Student: The target is the probable endolytic peptidoglycan transglycosylase RlpA from the PVC group, and the binder is a nanobody.

Target: MFSHSQLYARVQPPVAEFPLQMKSIQFGKASWYSRFDPGINKHTANSEIFDDTKLTAAMWNVPFHQLVKVTNLDNGKSVIVRVNDRGPHKRFVRKGRVIDLSRQAFTQIASPRKGLINVQIELL

Starting nanobody: QLQLQESGPGLVKPSETLSLTCTVSGGSVSDSSSLWSWIRQPPGKGLEWIGHIIGGKLTNYNPSLKNRVTISVDTSKNQFSLKLSSVTAADTAVYYCARVDIFNITFYSRGQGTLVTVSS

Where do they meet?

Tutor: On a surface of strands and loops, where target Phe18, Pro19, Met22, Phe27 and Leu73 offer hydrophobic contacts, and Asp74 and Gln120 offer hydrogen bonds. Nothing here is measured: the structures are predicted, and every binding outcome is inferred from them. Numbering is sequential along each chain, not by an antibody scheme.

Student: With the starting nanobody as the baseline, is the G55L mutant expected to bind less well?

Tutor: Yes, it is predicted to bind far less well. Gly55 in CDR2 only grazes target Leu73, and with leucine no reliable binding pose emerges. The loop may need glycine's small size or backbone freedom.

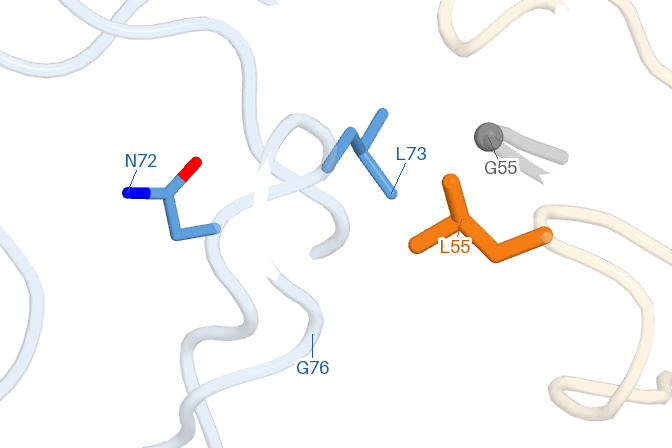
G55L near target Asn72, Leu73 and Gly76, with the old side chain gray, the new one orange and target residues blue. In every panel, a dashed line is a polar contact in that particular model; some don't hold up in repeat predictions, and the text doesn't count them.

Student: Should I54V be avoided?

Tutor: No, it boosts predicted binding and becomes the baseline. Ile54 in CDR2 lies against target Phe27 and Leu73, while valine keeps only Leu73. Losing a contact doesn't explain a gain, though the smaller side chain may fit more comfortably.

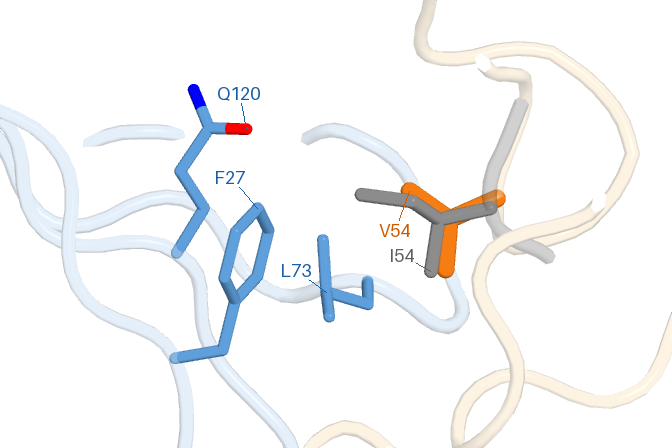
I54V with target Phe27, Leu73 and Gln120.

Student: Would G55R+I105L be expected to bind less well than the baseline?

Tutor: Yes, far weaker binding is predicted. Binder Arg55 trades glycine's faint touch on target Leu73 for packing against Asp74 and a hydrogen bond to its backbone. In CDR3, Ile105 hardly reaches target Phe18, whereas leucine meets Leu20 and Phe27. These added contacts don't explain the drop. Given G55L, I suspect the loss of glycine, but this mutant cannot separate the replacements.

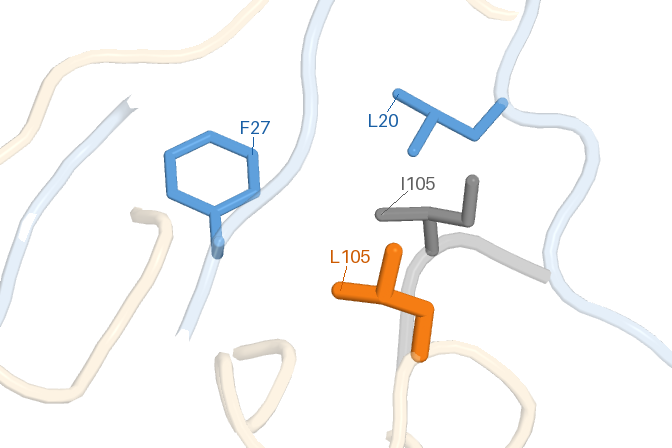
I105L with target Leu20 and Phe27.

Student: Could L35V give the binder a tighter modelled hold?

Tutor: No, the predicted hold is much looser. Both side chains at this CDR1 position touch target Phe27. Elsewhere, binder Leu58 gains target Thr71, while binder Tyr108 loses a hydrogen bond to the target's Ala16 backbone. The shorter valine may seat the binder differently.

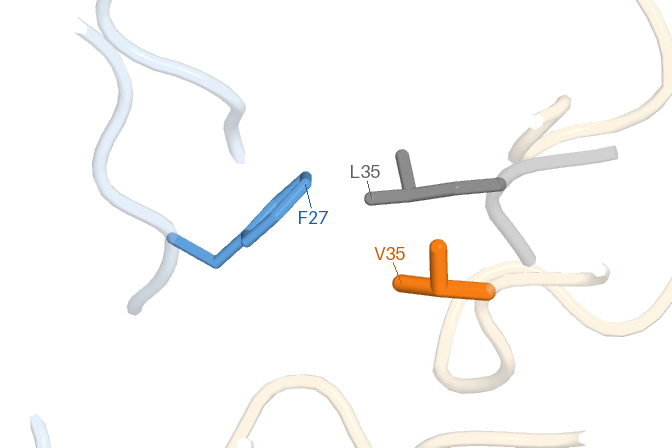
L35V beside target Phe27.

Student: Is L58F+N60M an improvement over the baseline?

Tutor: No, it is a predicted step backward. In CDR2, position 58 moves from target Gln120 to Leu73 and Gly76. Binder Met60 keeps asparagine's contact with target Met22 and adds Ile25, but gives up the hydrogen bond to Gln120. That loss could matter, although either replacement may be responsible.

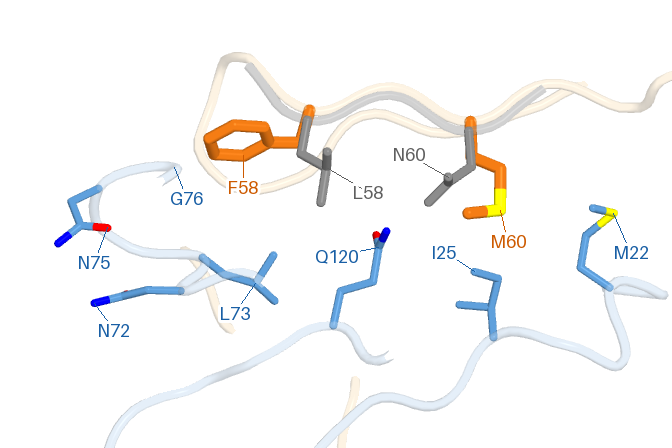
L58F+N60M among target Met22, Ile25, Leu73, Gly76 and Gln120.

Student: How would you describe the impact of L35F?

Tutor: Strongly negative, by prediction. Binder Leu35 rests on target Phe27, but phenylalanine leaves no dependable pose. Since the smaller valine also fares badly, this spot seems to need leucine's particular size and shape.

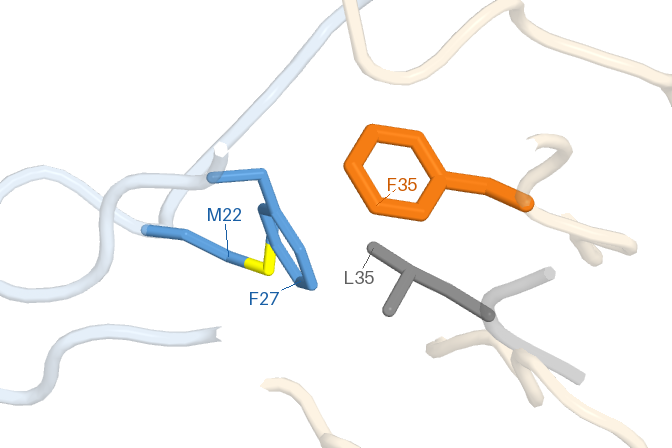
L35F with target Met22 and Phe27.

Student: Is the H52I mutant predicted to bind less well than the baseline?

Tutor: Yes, it is expected to bind less well. Histidine and isoleucine both contact target Phe27 from CDR2, but binder Tyr108 again loses its hydrogen bond to target Ala16. Swapping a flat, polar ring for a branched side chain may disturb the wider fit.

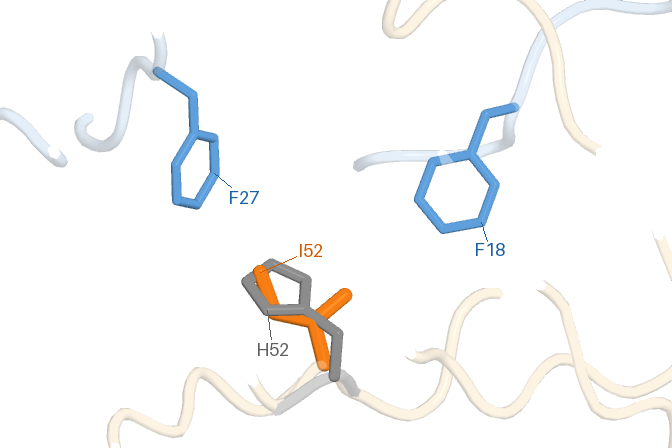
H52I with target Phe18 and Phe27, the old binder laid onto the new pose.

Student: Should L58V+I105L be avoided?

Tutor: No, it improves predicted binding, and both replacements join I54V in the baseline. Binder position 58 switches from target Gln120 to Leu73, and position 105 goes from brushing target Phe18 to resting against Phe27. Binder Lys57 also picks up target Asn75. Better hydrophobic matching is plausible, but neither replacement can take the credit alone. Leu105's presence here also points to G55R as the earlier problem.

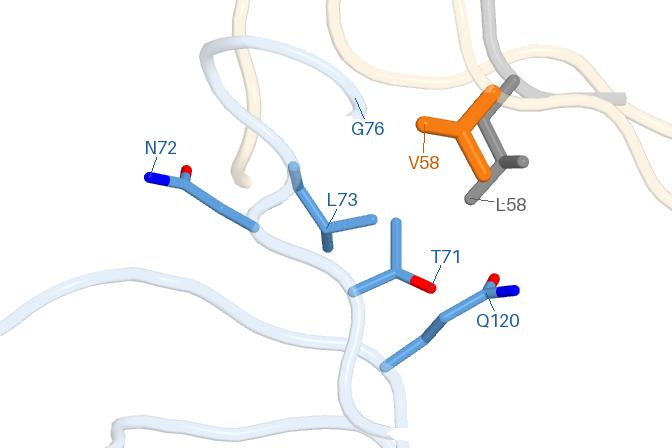
L58V with target Thr71, Leu73, Gly76 and Gln120.

Student: Would N60A be expected to weaken binding?

Tutor: Yes, weaker binding is predicted. Binder Asn60 touches target Met22 and hydrogen-bonds to Gln120; alanine meets Ile25 instead, and the pose shifts. Binder His52 and Lys57 gain hydrogen bonds to target Gln120 and the Asp74 backbone, respectively, and binder Val58 reaches Gln120. However, Ser32 in CDR1 loses target Leu73 and Asp74, hydrogen bond included. The asparagine may keep the binder aligned.

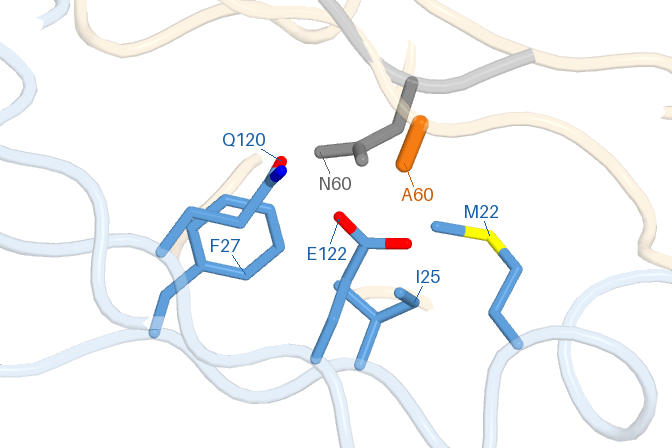
N60A with target Met22, Ile25, Phe27 and Gln120.

Student: Could F103D tighten the predicted hold?

Tutor: No, the modelled hold is far looser. Phe103 in CDR3 lies across target Gly28 and Lys29, whereas aspartate forms a salt bridge with Lys29. Binder His52 gains target Phe27, but binder Ile102 loses target Asn118. The charge pair apparently cannot make up for the ring's broad packing.

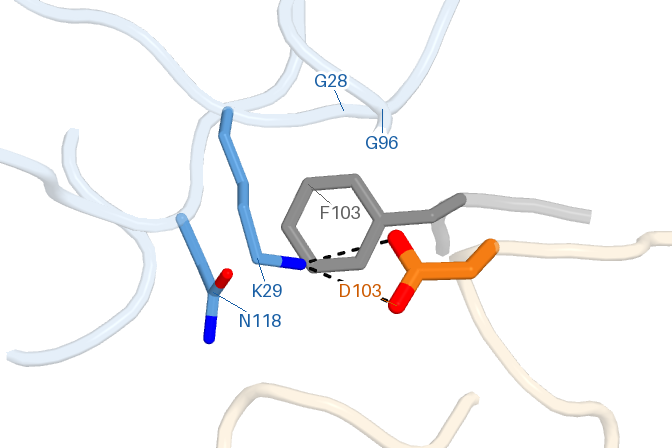
F103D with target Gly28, Lys29, Gly96 and Asn118.

Student: Is V100I an improvement?

Tutor: No, it is predicted to be on par, so the baseline stands. Either side chain at this CDR3 position sits against target Phe18, and the extra carbon finds no new partner.

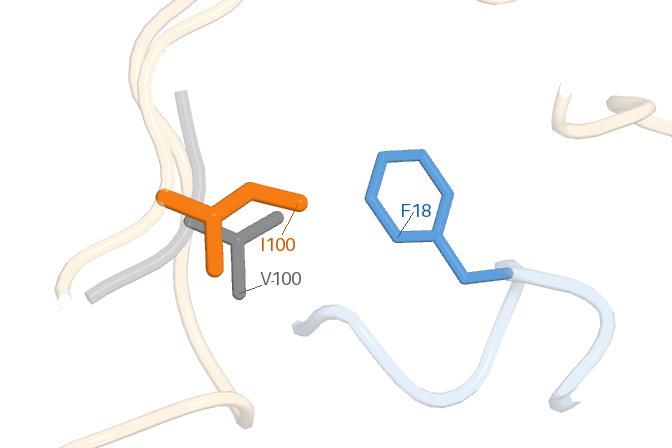
V100I beside target Phe18.

Student: What impact does K57R have on binding?

Tutor: Negligible, the predictions suggest, so lysine stays. Arginine keeps this CDR2 position's contact with target Asn75, adding a hydrogen bond to its backbone and contact with Gly76. The new bond may merely replace one with water.

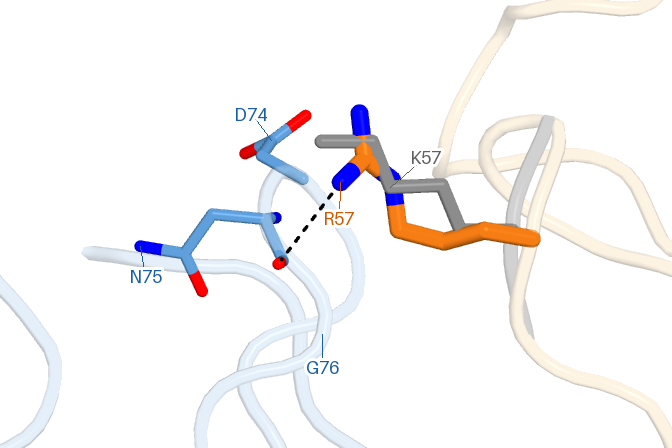
K57R with target Asp74, Asn75 and Gly76.

Student: Is the V58I mutant predicted to bind less well?

Tutor: No, it is expected to bind about as well. Binder Ile58 retains target Leu73 and adds Gly76, while binder Lys57 gains a hydrogen bond to the target's Asn75 backbone. Extra contacts along this loop again seem to add little, and valine stays.

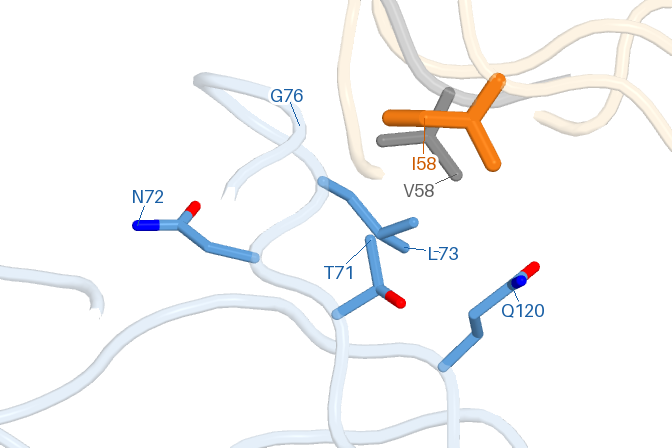
V58I with target Thr71, Leu73, Gly76 and Gln120.

Student: Should K57R+N60S be avoided?

Tutor: Yes, predicted binding drops sharply. Binder Arg57 makes the same contacts with target Asn75 and Gly76 as it does alone. Binder Ser60 only skims target Met22, Ile25 and Gln120, losing asparagine's hydrogen bond. Because K57R alone is neutral, the shorter serine is the likely cause.

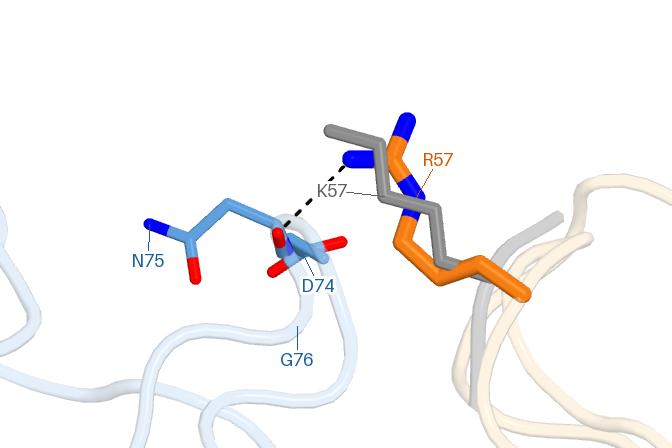
K57R, within K57R+N60S, beside target Asp74, Asn75 and Gly76.

Student: Would the S37T mutant be expected to bind less well than the baseline?

Tutor: No, comparable binding is predicted, and the baseline is unchanged. Ser37 in CDR1 touches target Phe18, while threonine has no consistent target contact, so that touch probably contributes little.

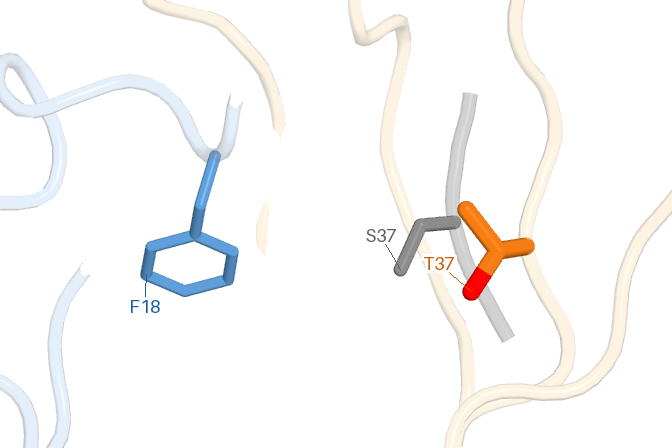
S37T beside target Phe18.

Student: Which design comes out best overall?

Tutor: I54V+L58V+I105L, which has a confidently modelled interface and is predicted to bind far better than the start.

Its sequence: QLQLQESGPGLVKPSETLSLTCTVSGGSVSDSSSLWSWIRQPPGKGLEWIGHIVGGKVTNYNPSLKNRVTISVDTSKNQFSLKLSSVTAADTAVYYCARVDIFNLTFYSRGQGTLVTVSS

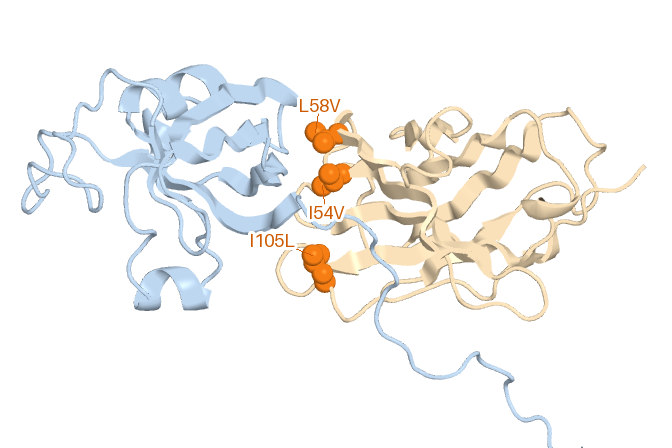
The final complex, with the target pale blue, the binder pale orange and the side chains of I54V+L58V+I105L as orange spheres.

Student: So what does this target want from a binder?

Tutor: The predictions favor closely fitted hydrophobic side chains with a few polar anchors. Framework Ile39, Leu47 and Trp49, with CDR3 Val100 and Tyr108, cover the target's Phe18 and Pro19 region. Target Phe27 takes aliphatic partners in binder Leu35, Ile102 and Leu105, while target Leu73 suits binder Val54 and either valine or isoleucine at 58. Binder Phe103 lays a ring over target Gly28 and Lys29. Binder Asn60 hydrogen-bonds to target Gln120, and binder Ser32 to target Asp74 and Asn118.

In the binder, the predictions disfavor bulky replacements for Gly55, resizing Leu35, isoleucine at 52, aspartate at 103 and giving up Asn60. A new hydrogen bond or salt bridge is not enough by itself to improve predicted binding.